Walking a nanobody across the surface of a DUF3077 domain-containing protein

The target is a DUF3077 domain-containing protein, and the sequence used here may be only one domain of it. The binder is a nanobody, a single antibody domain that reaches its target mainly through three loops, CDR1, CDR2 and CDR3. Residues in both chains are numbered sequentially from the first one shown.

Target sequence: MSRNLCLTRQCLGLVTRIECSVRPLAGDNGMWTLLFAAGMAGEQPSAIKSQGPFCGPVLAESILDSIVESLTTHGYQLADDPQIWCLHLQAQLRQMNGDRGRSGGDFQFHPEH

Starting nanobody sequence: QVQLQESGGGLVQSGGSLRLSCAASRNELILVETGWYRQAPGNQRELVASIFLVDLELYVDSVKGRFTISRDIAENTVYLQMNSLNPEDTAVYYCKGILVTPYGREEYWGKGTQVTVSS

Co-folded model of the target and the binder:
Amino acid sequence: MSRNLCLTRQCLGLVTRIECSVRPLAGDNGMWTLLFAAGMAGEQPSAIKSQGPFCGPVLAESILDSIVESLTTHGYQLADDPQIWCLHLQAQLRQMNGDRGRSGGDFQFHPEH
Amino acid sequence: QVQLQESGGGLVQSGGSLRLSCAASRNELILVETGWYRQAPGNQRELVASIFLVDLELYVDSVKGRFTISRDIAENTVYLQMNSLNPEDTAVYYCKGILVTPYGREEYWGKGTQVTVSS
């Protein structure tokens, strides 16, 4: 099950925003990724990052939980707001899926004969 | 078992700079977060800066613009560049690392390095 989170921190009237997602990768092979977008609220994200692939969602979710714990300890709050940078996260996911599909299929076909 | 080794502390004049290093003992272990904390006498240990595996950086407000956290993946080392130091930055600085495994979240601390800023 995919998981999406939004965290915000207010400092001097400015809001810093971090959006996080745990998503399956294409190919129905049990691989998962962790996606982040960070920046000032009301602007384009200043950073988009990904980690993975992970076998199954459990490690990815544990890493996300650890990052959320640290962020909340340091002034971030979980927000109920819908993600505002979902298109940026989807684009990153599509790029990861495109790279994996291209590399995996062709490389395994060429045995040395 | 991760061991963290801090270095780079010392005595510096107000307005000066220091660079702290935190080297982790195991290159193959993935720390999802590495951070610097400080504790002055009589105070609680407080966050100074952290860097996450995804290169997200956190700073406490009092050091923003003066301190920079960075990571050298090849050396498995995290740095804290401290500029424009003032006497209120005087503290023992500790490195903290967070390891996440399928079995849980583990925290590791270094032994600390003293930073003293004279007027």

Every structure and every outcome below is computed by a structure prediction model, and none has been tested in the laboratory.

In the starting model, the nanobody sits where a helical face of the target meets a strand. CDR2 does much of the work. Its F52 lies against the target's I67, S70 and L71, V54 against F36 and Q51, L56 against I18 and L71, and L58 against L71 and H74. L53 rests on the target's Q51 and also hydrogen-bonds to it through its backbone. From CDR1, V32 covers I63 and E33 hydrogen-bonds to S70. From CDR3, V100 meets S62 and I63, while R105 hydrogen-bonds to S66 and forms a salt bridge with E69. The framework adds L47 against H74 and a salt bridge from D61 to the target's R9, although the binder's K64 brings a like charge close to that same arginine.

The first step is a single mutation, V54N, in CDR2. The valine it replaces is in contact with the target's F36 and Q51. The calculation disfavors the change, so the starting design remains the running best. The model does not place N54 reliably, so its new contacts cannot be read. A likely reason is polarity, since asparagine is a poorer match than valine for the aromatic F36.

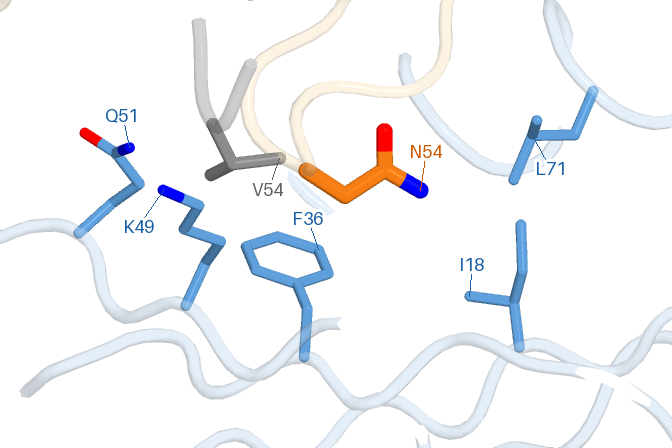
V54N in close-up, with the old side chain in gray, the new one in orange, and the target's I18, F36, K49, Q51 and L71 in blue. The close-ups each come from a single predicted structure, whose polar contacts are dashed; the text goes by what most predictions agree on, which may be fewer bonds.

The next step combines L56G/L58M/R105N. In the starting design, L56 touches the target's I18 and L71, L58 touches L71 and H74, and R105 bonds to S66 and E69. By the model, the triple mutant is about as likely to bind as the running best, which is kept. The nanobody settles in a different pose, where G56 only grazes R9 and neither M58 nor N105 holds a steady contact. Because the whole pose changes, the result says little about what each original side chain contributes in its own place.

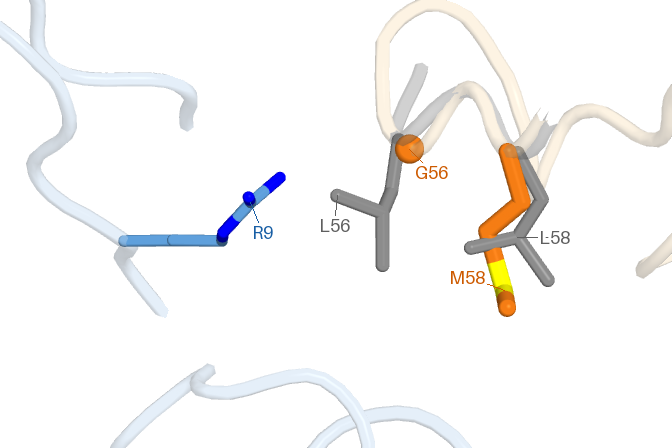
L56G and L58M in close-up near the target's R9, with the old binder laid onto the new pose.

Still working from the starting design, this step makes F52Y/L53F/L58I, all in CDR2. F52 lies on the target's I67, S70 and L71, L53 on Q51, and L58 on L71 and H74. The combination is predicted to bind worse than the running best, and it is not carried forward. None of the three new side chains has a dependable position in the model. Tyrosine's hydroxyl may sit poorly near the greasy I67 and L71, but with three mutations made together this remains a guess.

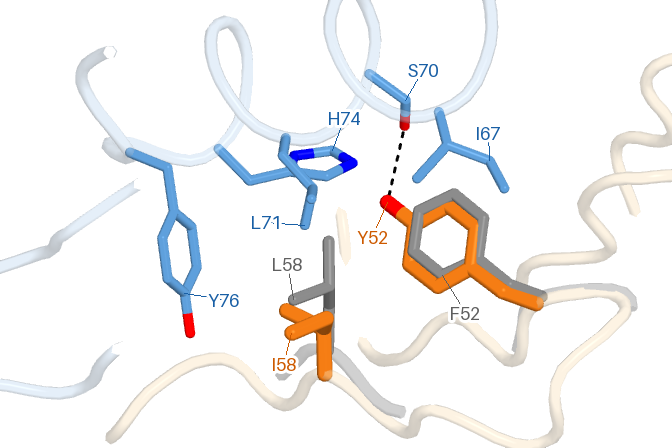
F52Y and L58I in close-up, with the target's I67, S70, L71, H74 and Y76.

The following step joins L56K in CDR2 to I98V/R105Q in CDR3. L56 contacts the target's I18 and L71, I98 only brushes S66, and R105 holds S66 and E69. This version scores below the running best, so the starting design stays. The prediction is too uncertain to show where the new residues go. One plausible cost is the positive charge that lysine would bring to a spot lined by I18 and L71, though the other two mutations could also contribute.

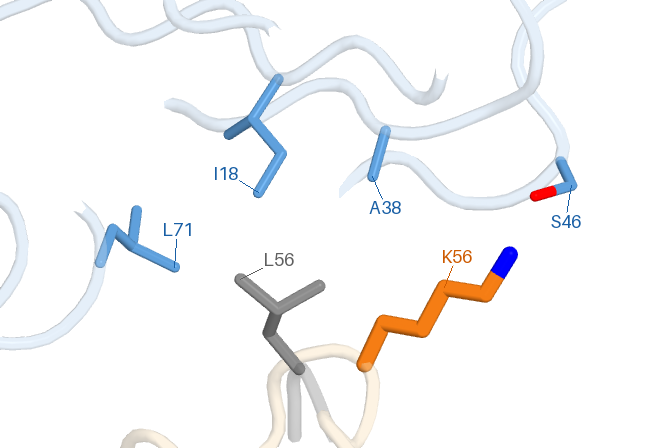
L56K in close-up, with the variant laid onto the earlier design's pose and the target's I18, A38, S46 and L71 shown.

Now L56M/L58P/R105S are made together, at positions that touch I18 and L71, L71 and H74, and S66 and E69 of the target, respectively. The model expects weaker binding than for the running best, which again stays as it was. No trustworthy contacts emerge for the new residues. Serine is uncharged and cannot replace the salt bridge to E69, yet R105N also gave up that bridge in a triple mutant that held level. The loss of charge is therefore not a sufficient explanation.

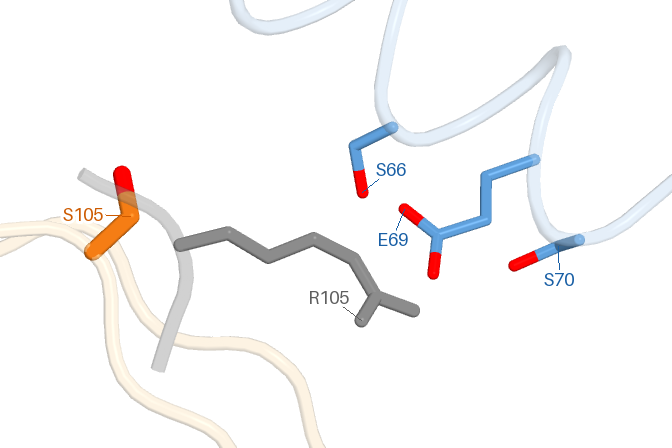
R105S in close-up, with the variant laid onto the earlier design's pose and the target's S66, E69 and S70 shown.

Position 54 comes up again, this time as V54A alone. As before, the original valine covers the target's F36 and Q51. Alanine is disfavored by the calculation, and the starting design is retained. Its contacts cannot be read with any confidence. Unlike asparagine, alanine is nonpolar, so the likely problem here is size: it offers less surface to F36.

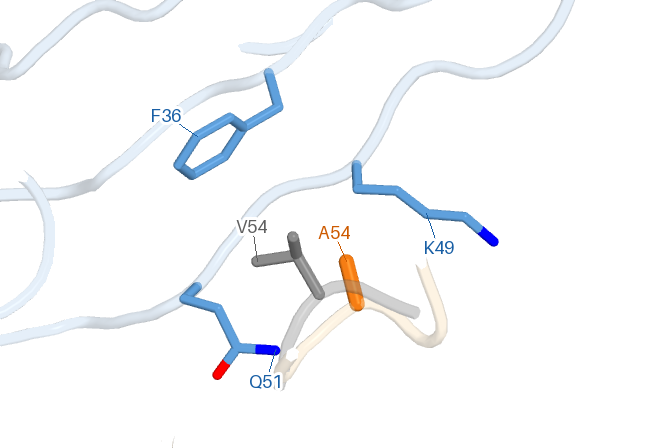
V54A in close-up, with the variant laid onto the earlier design's pose and the target's F36, K49 and Q51 shown.

This step takes F52Y/L58P from CDR2 and adds T101R from CDR3. F52 touches I67, S70 and L71 on the target, L58 touches L71 and H74, and T101 lies only lightly against L59. The trio is less likely to bind than the running best, by the model, and is set aside. The new side chains are not placed well enough to interpret. Arginine would bring a charge near the nonpolar L59, which may not help, but the three effects cannot be separated.

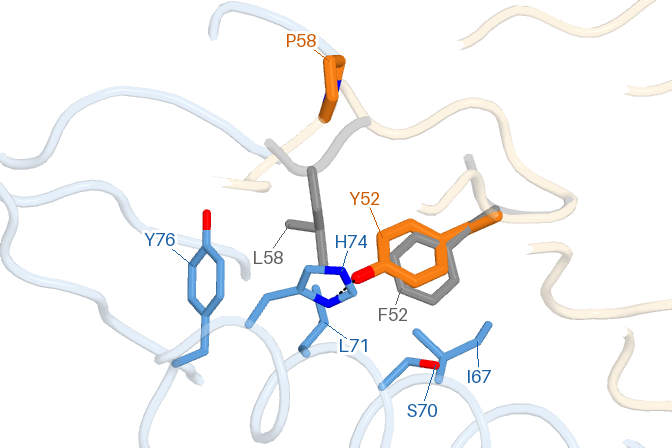
F52Y and L58P in close-up, with the target's I67, S70, L71, H74 and Y76.

One mutation from each loop goes into the next step, V32T/L53K/I98H. V32 rests on the target's I63, L53 contacts Q51 and bonds to it through its backbone, and I98 just reaches S66. The calculation finds essentially no difference from the running best, so the starting design is kept. T32 and K53 now touch I63 and Q51 only lightly. H98 gains a hydrogen bond to S66, while R105 loses its own bond to that residue. One polar contact seems to have been exchanged for another, which fits the level result.

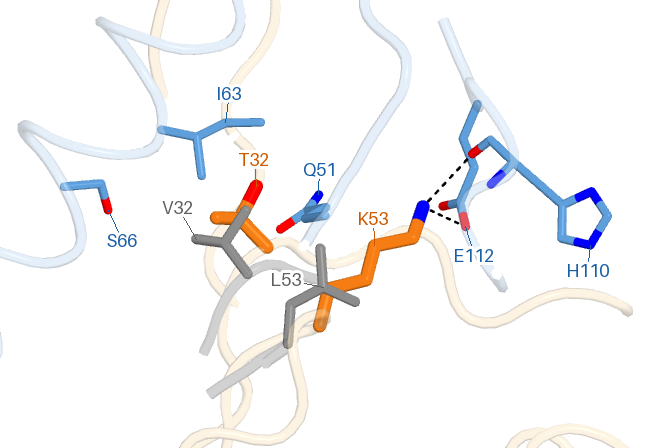
V32T and L53K in close-up, with the target's Q51, I63, S66, H110 and E112.

The next step is a lone CDR1 mutation, I30E. In the starting design, I30 has no steady contact with the target. The mutant is predicted to bind better, and it becomes the running best, so E30 is carried forward. The new glutamate hydrogen-bonds to the target's Q51, something isoleucine's hydrocarbon side chain cannot do. Elsewhere, the salt bridge between R105 and E69 disappears from the model, so the gain comes in spite of that loss.

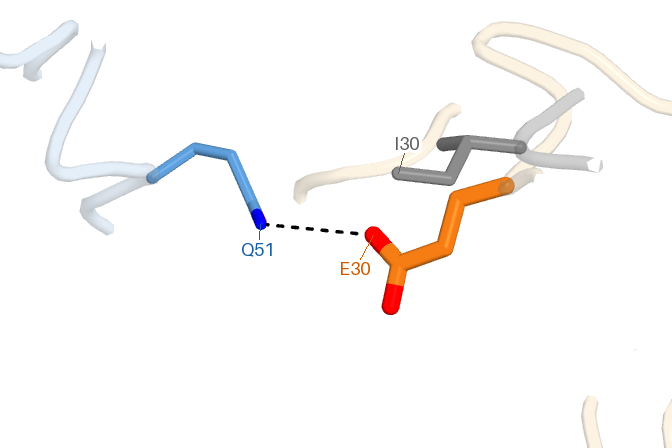
I30E in close-up, with the target's Q51.

With E30 in place, E33I/L53G/V54N are made together. In this running best, E33 hydrogen-bonds to the target's S70, L53 lies on Q51, and V54 lies on F36. The combination scores far below it and is not kept. The model gives no reliable position for any of the new residues. All three could be costly: isoleucine cannot make the side-chain hydrogen bond that glutamate can, glycine has no side chain to cover Q51, and asparagine has already fared poorly at 54. This step alone cannot rank them.

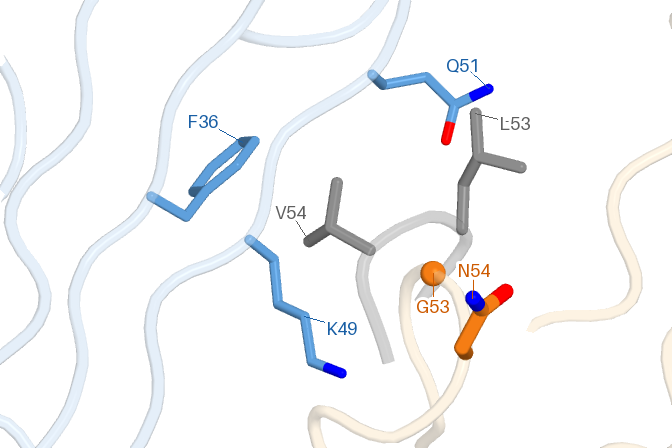
L53G and V54N in close-up, with the variant laid onto the earlier design's pose and the target's F36, K49 and Q51 shown.

E33I is then made by itself on the same running best, where E33 bonds to the target's S70. On its own, this one mutation is strongly disfavored by the calculation, and E33 stays. The new contacts are too uncertain to describe. The simplest inference is that a nonpolar side chain cannot replace the hydrogen bond to S70.

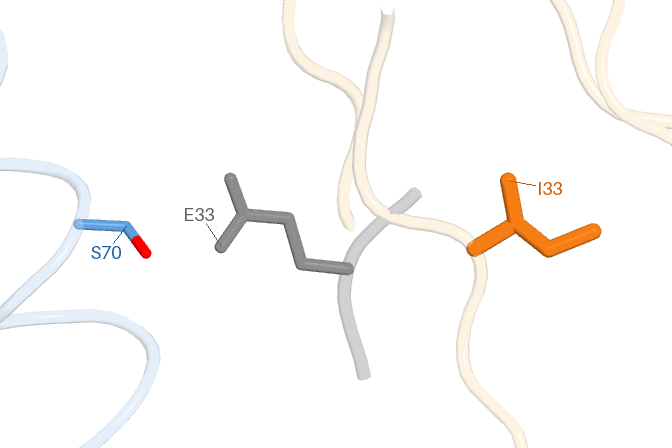
E33I in close-up, with the variant laid onto the earlier design's pose and the target's S70 shown.

V54N also returns alone, now in the presence of E30. Here V54 touches the target's F36. The mutant is again predicted to bind more weakly, and the running best does not change. This time the new residue can be seen, and it lies against both F36 and K49. R105 even regains its salt bridge with E69. However, F52 loses L71 and L56 loses I18, so the asparagine may keep its own place while its nonpolar neighbors fit less well.

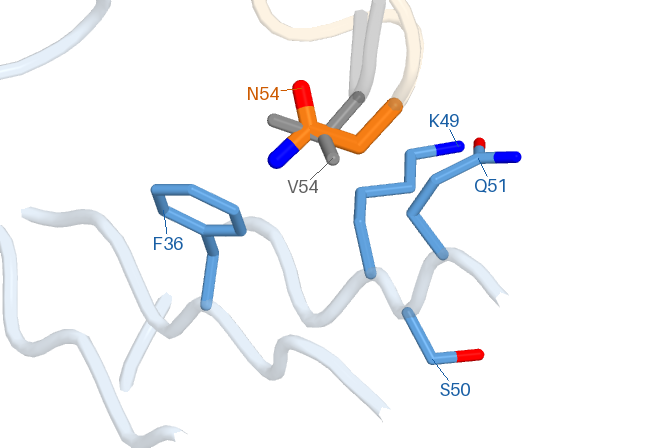
V54N in close-up in the design carrying E30, with the target's F36, K49, S50 and Q51.

In CDR3, P102S is the only mutation of the next step. P102 makes no more than a light contact with the target's L59. Swapping it leaves the prediction roughly where it was, and P102 is kept. S102 touches L59 just as lightly, so little at the interface has changed.

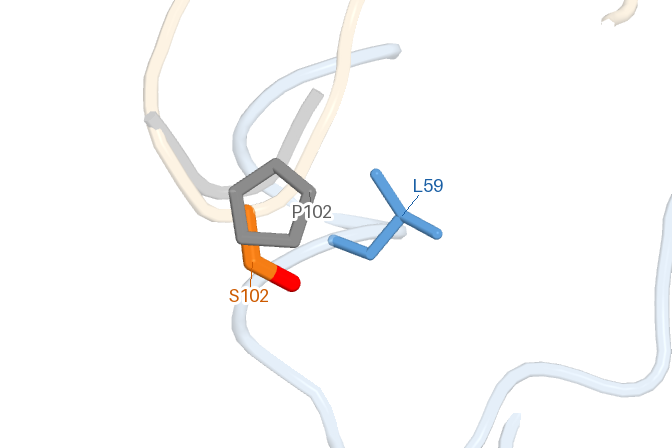
P102S in close-up, with the target's L59.

Three CDR2 positions change together in L53K/D55S/L58I. In the running best, L53 lies on the target's Q51, D55 barely reaches K49, and L58 rests on H74. The triple mutant is more likely to bind, by the model, and all three mutations join E30 in the new running best. K53 still covers Q51, I58 still covers H74, and S55 now makes fuller contact with K49, while L56 loses I18. Lysine can keep its long chain against Q51 and still offer a polar end, which may suit that residue. No variant isolates the three, so the credit is shared.

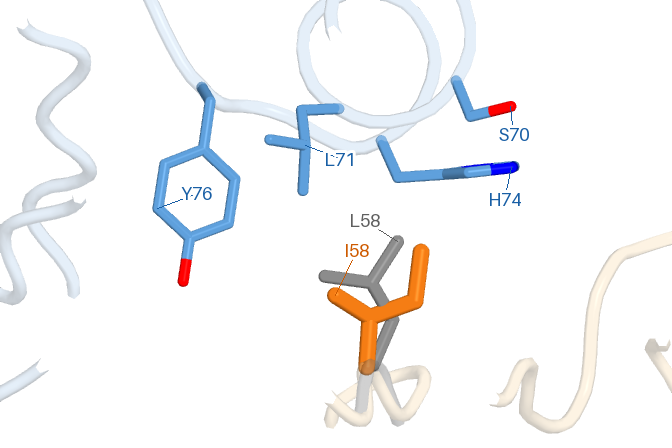
L58I in close-up, with the target's S70, L71, H74 and Y76.

On this new background, the next combination is F52L/L56H/I58R. F52 touches the target's I67, S70 and L71, L56 touches F36, and I58 touches H74. The result falls far below the running best, which is left intact. The new side chains have no dependable placement. Leucine lacks the aromatic ring that F52 lays over this part of the helix, which may matter, but the histidine and arginine were introduced at the same time.

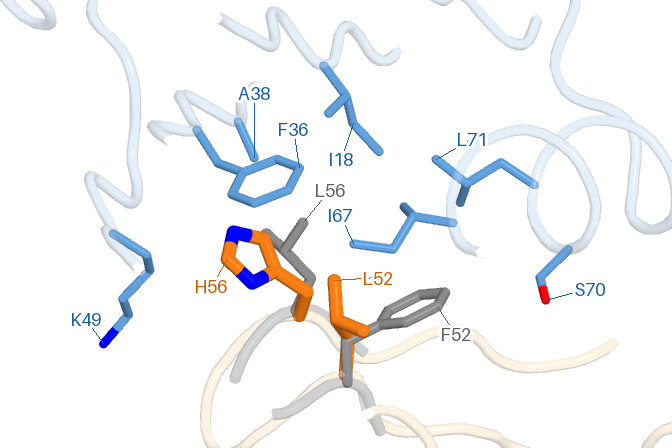
F52L and L56H in close-up, with the variant laid onto the earlier design's pose and the target's I18, F36, A38, K49, I67, S70 and L71 shown.

The next step is V32A/S55G/I58L, which returns position 58 to its original leucine. Before the change, V32 covers the target's I63, S55 lies on K49, and I58 lies on H74. The calculation favors this version by a wide margin, and it becomes the running best with all three mutations carried forward. A32 has no steady contact and G55 only skims K49, yet L58 reaches both L71 and H74, and V54 now also touches K49 and S50. F52 loses L71. The broader contacts of L58 and V54 may outweigh what is given up, but the three mutations were never tested apart.

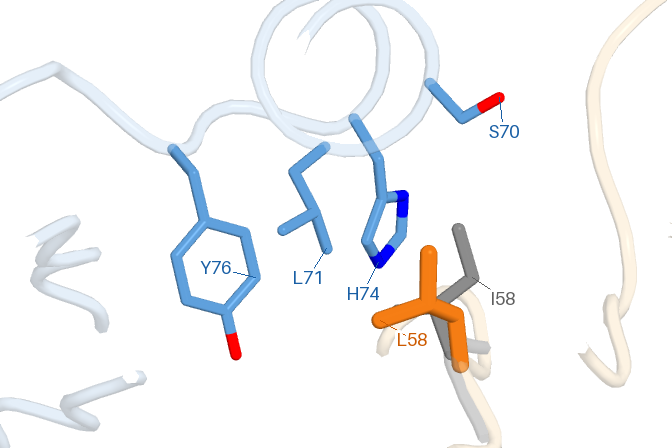
I58L in close-up, with the target's S70, L71, H74 and Y76.

E33I is made once more, alone, on this improved background, where E33 still hydrogen-bonds to the target's S70. The model again predicts much weaker binding, and the running best keeps its glutamate. I33 can now be seen lying against the target's S66 and I67, and the whole pose shifts. The binder's own S50 gains a hydrogen bond to H74, F52 regains L71, and V100 reaches F54. In exchange, V54 loses S50 and Q51, and L56 loses F36. New nonpolar contacts evidently do not make up for the loss of the polar partner to S70.

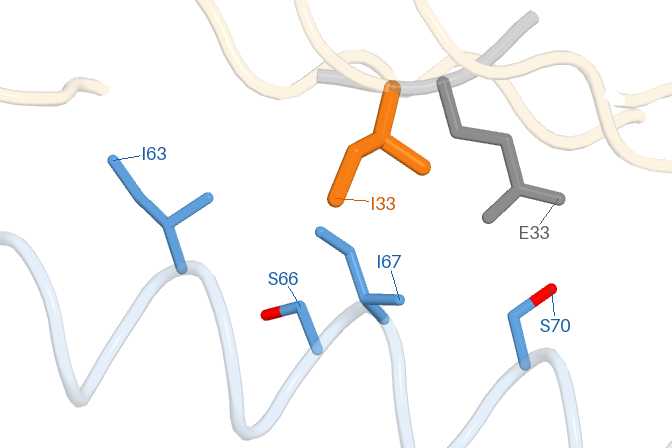
E33I in close-up in the later design, with the target's I63, S66, I67 and S70.

The overall best is therefore the design that went into that last comparison. It differs from the start by I30E/V32A/L53K/D55G, with position 58 back to leucine, and it scores far above the starting design.

Final nanobody sequence: QVQLQESGGGLVQSGGSLRLSCAASRNELELAETGWYRQAPGNQRELVASIFKVGLELYVDSVKGRFTISRDIAENTVYLQMNSLNPEDTAVYYCKGILVTPYGREEYWGKGTQVTVSS

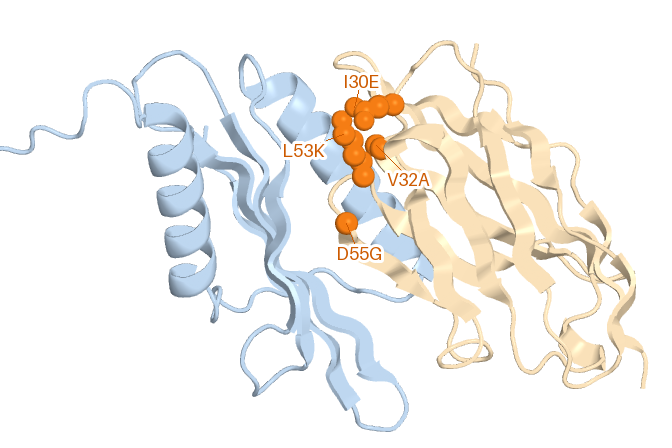
The whole final complex, with the target in pale blue, the binder in pale orange, and the side chains that differ from the start as orange spheres.

What does this target want from a binder? The clearest answer is at position 33, where the predictions favor a glutamate that can hydrogen-bond to the target's S70. Isoleucine there was strongly disfavored both times it was tried alone, even when it found nonpolar contacts of its own.

Position 54 calls for a nonpolar side chain with some bulk. In the final model, V54 touches F36, K49, S50 and Q51. Asparagine and alanine each did worse alone, which argues against both a polar replacement and a smaller one.

The target's Q51 appears to welcome polar company. I30E was favored on its own and brings a hydrogen bond to Q51. K53 also lies on Q51 and belongs to the final design, but it was only ever tested alongside other mutations: one such set held level and another improved.

The nonpolar patch around I67, L71 and H74 is covered by F52 and L58, with L56 nearby on F36. The predictions favor keeping phenylalanine at 52 and leucine at 58, since every set that changed F52 did worse, as did those placing proline or arginine at 58. Isoleucine at 58 appeared in both a better and a worse set, so it is not ruled out. At 56, lysine, methionine and histidine all appeared in losing sets, while glycine appeared in one that held level in a different pose. None of these changes was isolated, so they are cautions more than rules.

Some positions look forgiving. Small residues at 32 and 55 are compatible with the best design, and serine at 102 made little difference. R105 bonds to S66 and E69 in the final model and is reasonable to keep, though its salt bridge was absent from one design that improved. D61, which pairs with the target's R9, was never varied, so its importance remains an open question.